# A nanobody against ribosome hibernation promoting factor

The target is ribosome hibernation promoting factor from Planctomycetota, possibly a single domain of it.

Target sequence: MQLTVKSRHVEVPEEIRKYAETKASKLPRFLDRISAIEFVLDQESDLWTAELIVKVDRASDFVAKETGPDRYALIDSIVEKVERQLIRHKEKVKDHHPRQNH

Starting nanobody, numbered sequentially along the chain: QVQLQESGGGLVQAGGSLRLSCAASGRTFGIYVMGWFRQAPGKEREFVAAVLINFGKTYNADSVKGRFTISRDNAKNTVSLQMNSLKPEDTAVYYCAAEGDDDDEPGRYGYWGQGTQVTVSS

Folding the sequences together gives this model.
């Protein structure tokens, strides 16, 4: 399982890299088939675009993307968005769990 | 609630080695970072090392890089700090710390042990 932080146009400062890696490190608790977690951070003028891609074996990716002025807030927001997607996925799997009869 | 218990501190000669251990107990499922901090008398507490529980990726402070190695045993909810080539300036109380679900920011550790003394004689 790989965890990467990259940018197409700028260098990612070490502190931002550590922040993104740490926030994303909780995501595997929700789904064990994750093969990669990727952040992409880019800047256009005064705005940043952050994208989080969670790649899953034999399934569709989980993706969030957001634009804003604050890199830390963007990382927080896109991690939360993907976390909610993973929780919903986990709840969908639980709907096939056998029910207790009365 | 998570409880952290350090062990392995003591007195050692400069150039020697020690291995610290930290055992986590209680509601440990939500812990995703564990690490070590230290505080010498009259100084602020400083970061030493951390490990991402789910990835095994480690971080070290520059002052200990190449000398200290953090490792994890997820089956036992334990992290260890192997300290080699110890120097008198490594003398401090060493604290185990953990970050879990209820923390909002990286590096904001909500769970702390009571600390273990490490003393390095010259």

All structures here, and all verdicts on whether a mutation strengthens, weakens or maintains binding, come from computation rather than measurement.

## CDR2 and the target's Glu21

The first variant is Tyr59Leu, in the binder's CDR2. Tyr59 rests against the target's Lys18 and hydrogen-bonds to its Glu21. Predicted affinity falls, and the starting design remains the current lead. The variant cannot be placed reliably on the target, but leucine lacks both the ring and the hydroxyl, and either loss could matter.

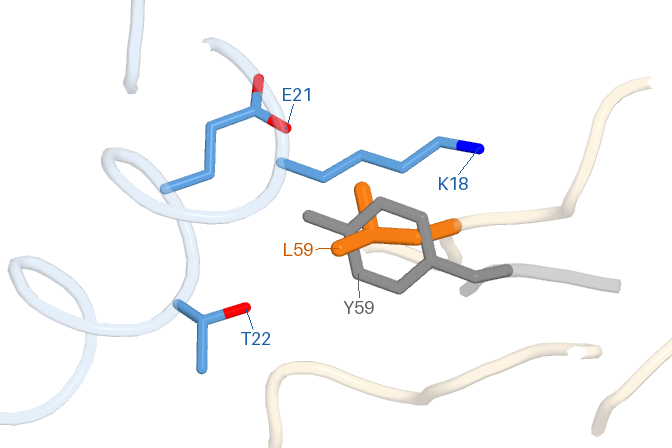
Tyr59Leu beside target Lys18, Glu21 and Thr22, with the old side chain in gray, the new one in orange and target residues in blue. Here and below, any dashes link polar atoms that lie close in one sampled model; a bond that most other predictions lack is treated as absent in the text.

Leu52Phe enlarges a CDR2 side chain that lies against the target's Glu21 and Ser25. Again predicted affinity falls. No trustworthy pose emerges, and a rigid ring may be too bulky this close to the target's helix.

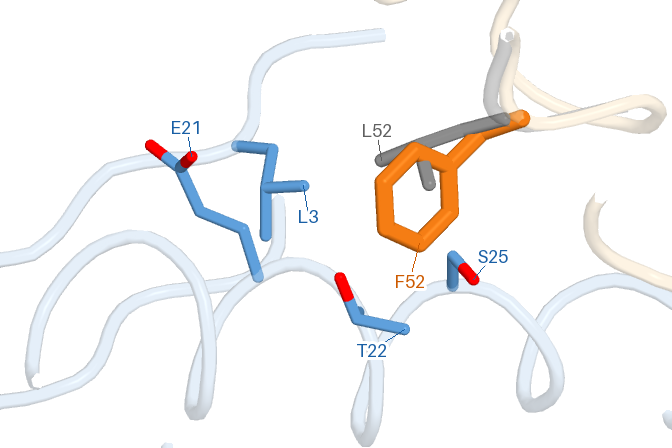
Leu52Phe, laid onto the earlier design's pose, with target Leu3, Glu21, Thr22 and Ser25.

Tyr59Trp puts a larger aromatic in place of the tyrosine that meets target Lys18 and Glu21. The result is a fall in predicted affinity, with an uncertain pose. A ring alone seems insufficient: tryptophan can donate a hydrogen bond, but not from where tyrosine holds its hydroxyl.

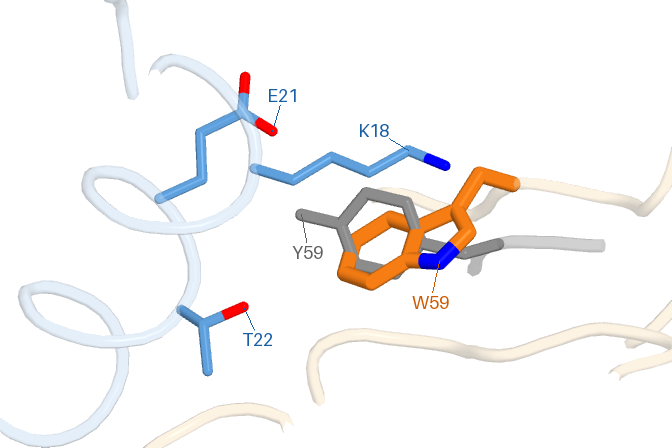
Tyr59Trp with target Lys18, Glu21 and Thr22.

## CDR3 and CDR2 along the target's helix

In CDR3, Glu99Ser shortens an acidic residue that only grazes the target's Thr22. Predicted affinity rises sharply, and this variant becomes the current lead. Ser99 makes no consistent contact with the target, but binder Asp104 gains a salt bridge to target Lys26, while binder Lys57 loosens against Glu21. The benefit is probably indirect, with a small neutral residue letting the acidic loop settle differently.

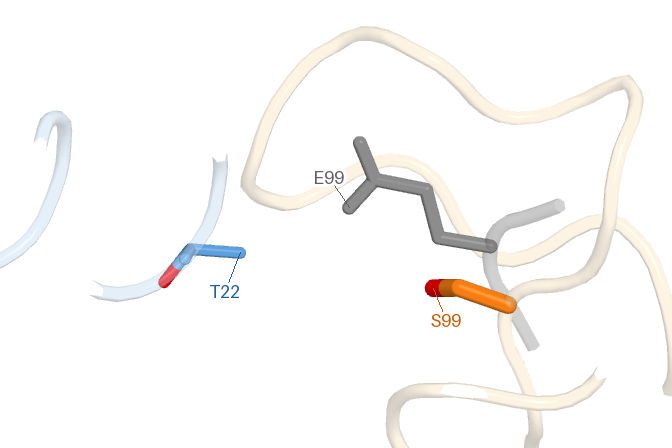
Glu99Ser with target Thr22.

Lys57Arg keeps the positive charge at a CDR2 position that now just brushes the target's Glu21. Predicted affinity falls steeply, so the lead keeps its lysine. The model finds no dependable placement, leaving no contacts to explain why so conservative a change costs so much.

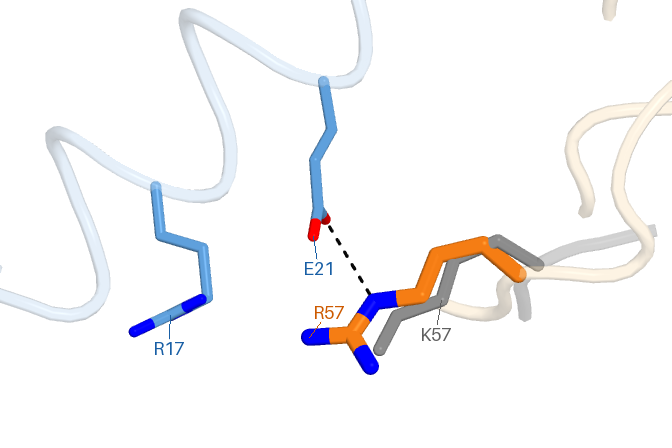
Lys57Arg with target Arg17 and Glu21.

The next variant combines Tyr32Glu, Leu52Tyr and Phe55Val. Tyr32, in CDR1, leans on target Lys26, and Leu52 meets target Glu21, Thr22 and Ser25. Phe55, in CDR2, covers a largely nonpolar target patch of Met1, Gln2, Leu3, Ser25, Pro28 and Ile37. Predicted affinity falls a long way, and the pose is unresolved. Losing two rings while enlarging position 52 plausibly spoils the fit, though the blame cannot be divided.

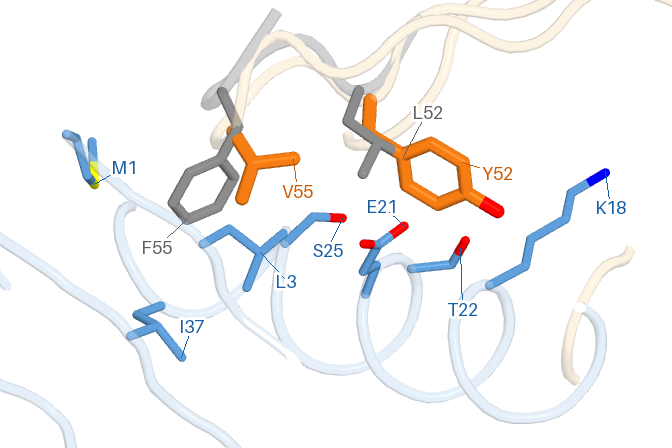
Phe55Val and Leu52Tyr, laid onto the earlier design's pose, with target Met1, Leu3, Lys18, Glu21, Thr22, Ser25 and Ile37.

Lys57Arg now comes with two CDR3 mutations, Gly100Ser and Glu105Pro. Beforehand, Lys57 skims target Glu21, Gly100 has no regular partner, and Glu105 lightly touches target Tyr19 and Lys23. Predicted affinity rises, and all three pass into the current lead.

Arg57 lies along Glu21, forms a salt bridge with it and hydrogen-bonds to the backbone of target Leu3. Ser100 stays out of steady contact, and Pro105 grazes Lys23. Binder Tyr32 and Val33 gain contact with target Thr22, and binder Asp104 pairs with Lys23. Meanwhile binder Phe55 leaves target Gln2, and binder Pro106 leaves Tyr19 and Thr22. Since arginine alone was costly, its value seems to depend on one or both CDR3 changes, which may stiffen that loop.

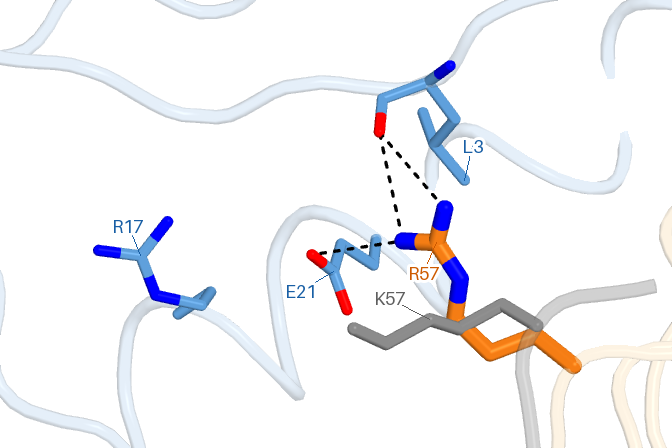
Lys57Arg with target Leu3, Arg17 and Glu21.

Phe55Tyr adds a hydroxyl to the ring that sits on target Met1, Leu3, Ser25 and Pro28. The fall in predicted affinity is large, and no reliable pose is found. The mostly hydrophobic patch probably offers neither room nor a partner for a polar tip.

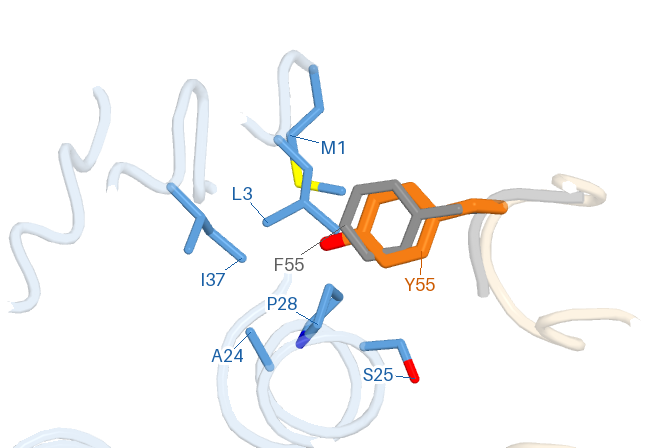
Phe55Tyr with target Met1, Leu3, Ala24, Ser25, Pro28 and Ile37.

## CDR1, the target's Arg29 and the base of CDR3

Phe29Asp alters a CDR1 residue that lies against the target's Arg29 and shares a backbone hydrogen bond with it. Predicted affinity falls heavily. Asp29 forms a salt bridge with the arginine, but the hydrogen bond and the packing disappear. An exposed charge pair may be poor compensation, since both partners must give up water to meet.

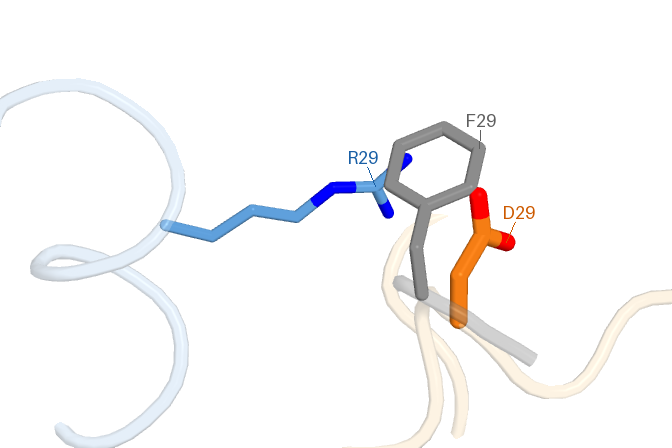
Binder mutation Phe29Asp with target Arg29.

Phe29Ser, Val33Ile and Asn54Phe are made together. Binder Phe29 contacts target Arg29 as before, and Val33 rests on target Thr22. Asn54, in CDR2, hydrogen-bonds to the backbone of target Ser25 and touches Pro28. Here too predicted affinity falls greatly.

Ser29 hardly reaches Arg29, Ile33 only grazes Thr22 and Ser25, and Phe54 lies against Pro28 and Arg29 without the hydrogen bond. Binder Phe55 and Pro106 pick up contacts, but Tyr32 and Leu52 lose their packing with Thr22, and Arg57 its packing with Glu21. The two lost hydrogen bonds may matter, although no single mutation can be blamed.

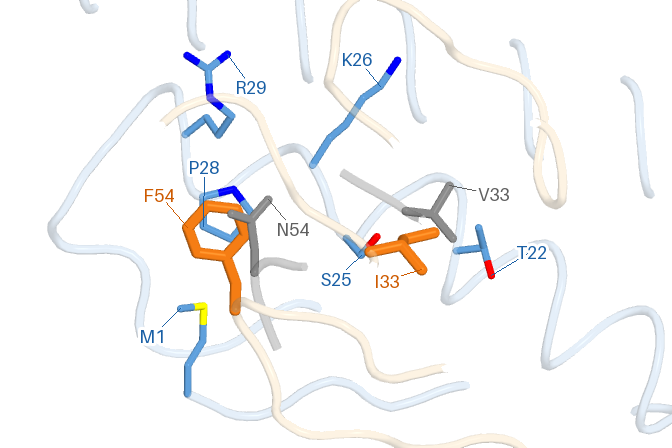
Asn54Phe and Val33Ile with target Met1, Thr22, Ser25, Lys26, Pro28 and Arg29.

Ser99Gly removes a CDR3 side chain that has no lasting contact with the target. Predicted affinity falls markedly. Glycine has no such contact either, so the interface offers no explanation. It may leave the base of the loop too flexible.

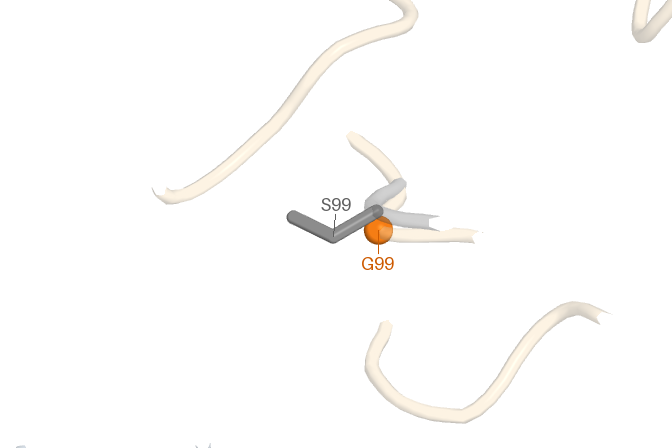
Ser99Gly, with no target residue close enough to be drawn.

Phe29Thr places a small, branched residue where the binder's phenylalanine packs and hydrogen-bonds with target Arg29. Predicted affinity rises, making this the current lead. Thr29 gives up the packing but keeps the backbone hydrogen bond, which the aspartate and serine variants both lost. Threonine may support a suitable loop shape, though the contacts alone do not explain its advantage over phenylalanine.

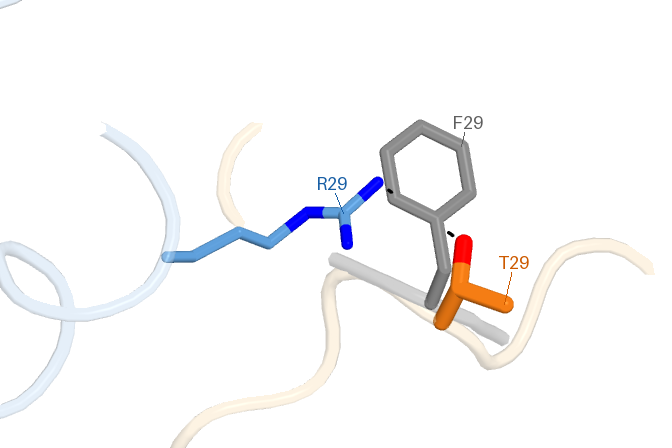
Binder mutation Phe29Thr with target Arg29.

## The loops facing target Lys18 to Phe30

Tyr59Ile puts a branched hydrocarbon in place of the ring that contacts target Lys18 and hydrogen-bonds to Glu21. A large fall in predicted affinity follows, and the binding mode is uncertain. Together with leucine and tryptophan, this suggests that the site needs tyrosine's particular combination of shape and hydroxyl.

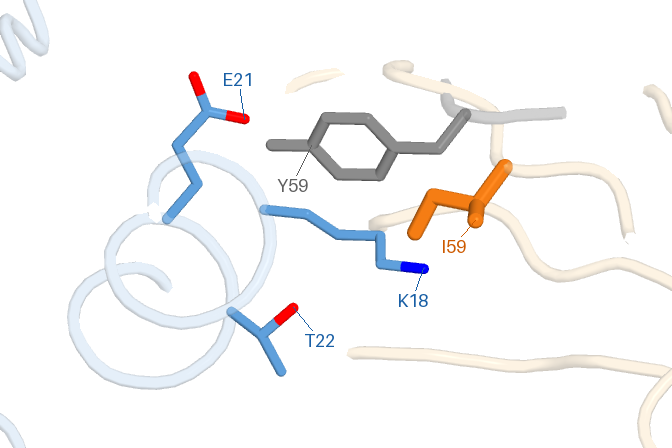
Tyr59Ile with target Lys18, Glu21 and Thr22.

Another variant joins Tyr59Lys, Asp101Ile and Pro105Lys. Tyr59 holds target Lys18 and Glu21. In CDR3, Asp101 lies against target Arg29 and Phe30 and forms a salt bridge with the arginine, while Pro105 now has a backbone hydrogen bond with target Lys23. Predicted affinity falls sharply, with no convincing pose. Removing an acid and adding two lysines probably suits this basic surface poorly, but the effects are not separated.

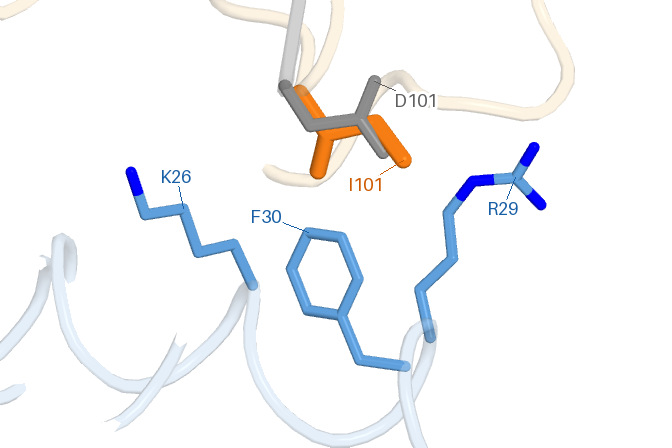
Asp101Ile, laid onto the earlier design's pose, with target Lys26, Arg29 and Phe30.

Tyr32Trp, Arg57Ile and Pro105Glu change all three loops. Tyr32 lies across target Thr22, Ser25 and Lys26, Arg57 links target Leu3 and Glu21, and Pro105 bonds to target Lys23. Predicted affinity falls far below the lead's, and the complex cannot be modelled with confidence. Isoleucine cannot make arginine's polar contacts, although crowding by tryptophan or a looser CDR3 could also contribute.

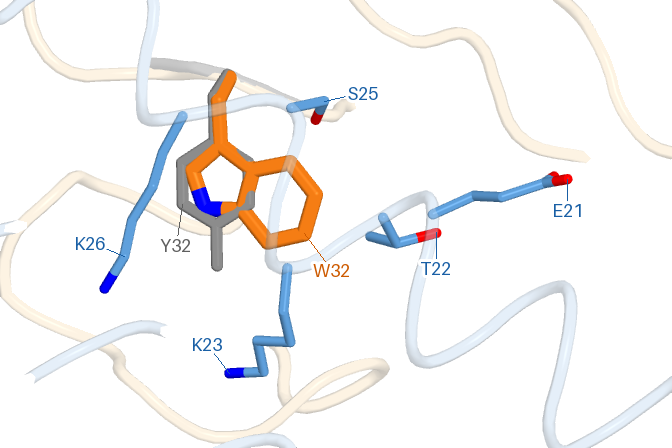
Tyr32Trp, laid onto the earlier design's pose, with target Glu21, Thr22, Lys23, Ser25 and Lys26.

Asp104His, Pro106Tyr and Gly107Val all lie in CDR3. Asp104 forms salt bridges with target Lys23 and Lys26, Pro106 grazes target Tyr19, Lys23 and Asp76, and Gly107 has a backbone hydrogen bond with Tyr19. Predicted affinity falls.

His104 and Val107 merely brush Lys23, while Tyr106 reaches target Ala73 and Asp76, making a backbone hydrogen bond with the latter. Binder Arg108 meets Tyr19, and binder Arg27 comes near the like charge of target Arg29. The new contacts apparently do not repay the lost salt bridges and the added repulsion.

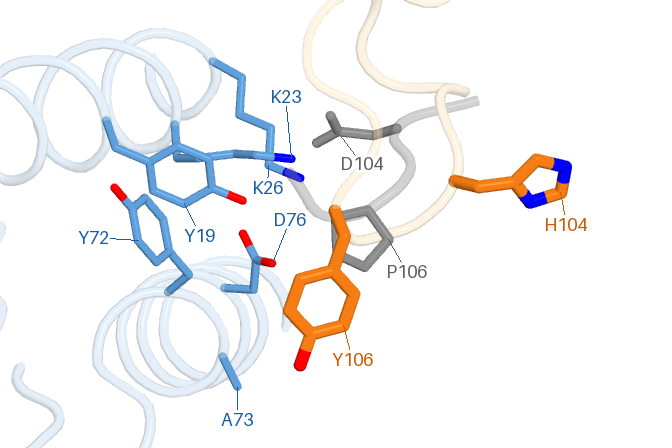
Pro106Tyr and Asp104His with target Tyr19, Lys23, Lys26, Tyr72, Ala73 and Asp76.

## Position 57 between the target's Leu3 and Glu21

Arg57Asn shortens the side chain that hydrogen-bonds to the target's Leu3 backbone and both packs and pairs with Glu21. Predicted affinity falls steeply. Asn57 hydrogen-bonds to both residues but loses the salt bridge and the packing, so hydrogen bonds alone appear insufficient.

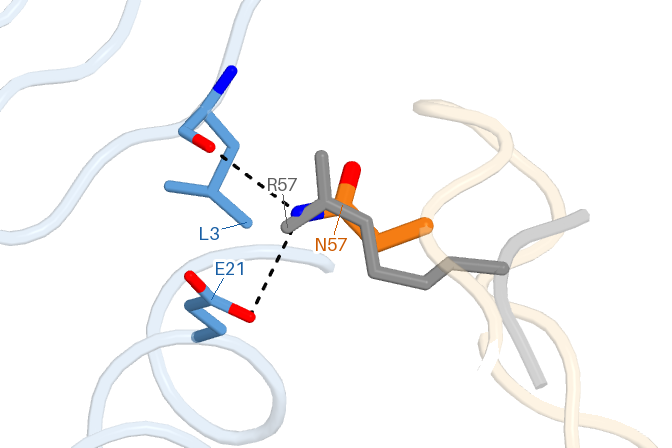
Arg57Asn with target Leu3 and Glu21.

Arg57Gln offers a longer amide in place of the same link between target Leu3 and Glu21. Predicted affinity falls, though less severely. Gln57 keeps only a hydrogen bond to Glu21. Both amides suggest that arginine's charge and reach matter in this lead, but the contacts do not explain why glutamine fares better than asparagine.

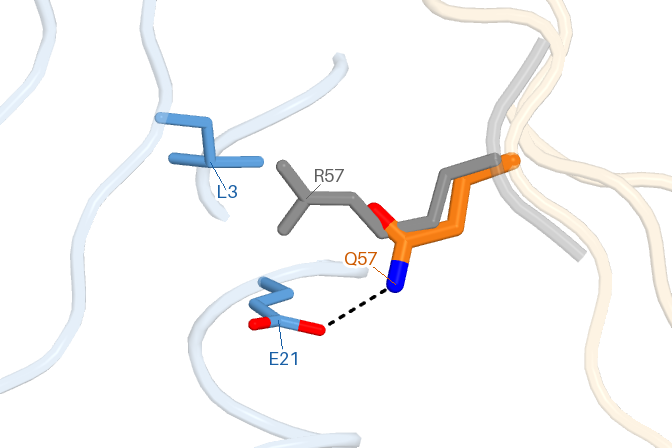
Arg57Gln with target Leu3 and Glu21.

## The whole interface

The best design overall carries Phe29Thr, Lys57Arg, Glu99Ser, Gly100Ser and Glu105Pro. Its predicted affinity is far above that of the start, and its interface is modelled with moderate confidence.

Final sequence: QVQLQESGGGLVQAGGSLRLSCAASGRTTGIYVMGWFRQAPGKEREFVAAVLINFGRTYNADSVKGRFTISRDNAKNTVSLQMNSLKPEDTAVYYCAASSDDDDPPGRYGYWGQGTQVTVSS

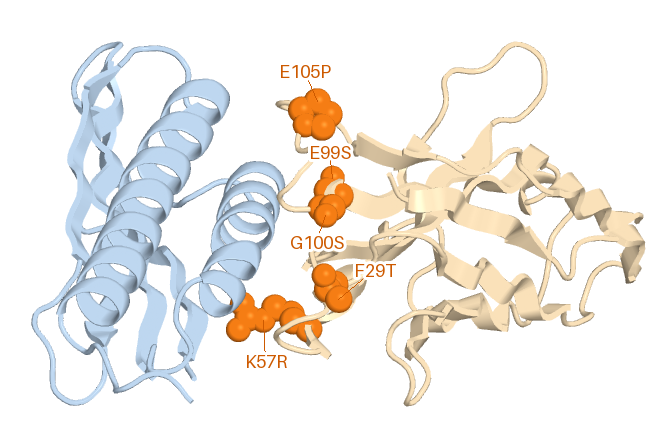
The whole final complex, with the target in pale blue, the binder in pale orange and the side chains that differ from the start as orange spheres.

The predictions favor a binder that follows the target from Lys18 to Phe30 and matches its charges locally. Target Glu21 is best served by tyrosine at binder position 59 and arginine at 57, the latter only alongside the revised CDR3. Target Lys23, Lys26 and Arg29 are met by binder Asp101 and Asp104, although neither was changed alone.

For packing, the predictions favor phenylalanine at 55 over the target's Met1, Leu3 and Pro28, and leucine at 52 against the helix. Binder Tyr32 and Val33 cover target Thr22, and Asn54 bonds to the backbone of target Ser25, though these three were varied only in combinations. Loop shape also seems to count, with serine preferred at binder position 99 and threonine at 29.

The changes to avoid, on these predictions, are replacing Tyr59, enlarging Leu52, adding a hydroxyl to Phe55, making position 57 neutral, and putting aspartate at 29 or either glycine or glutamate at 99.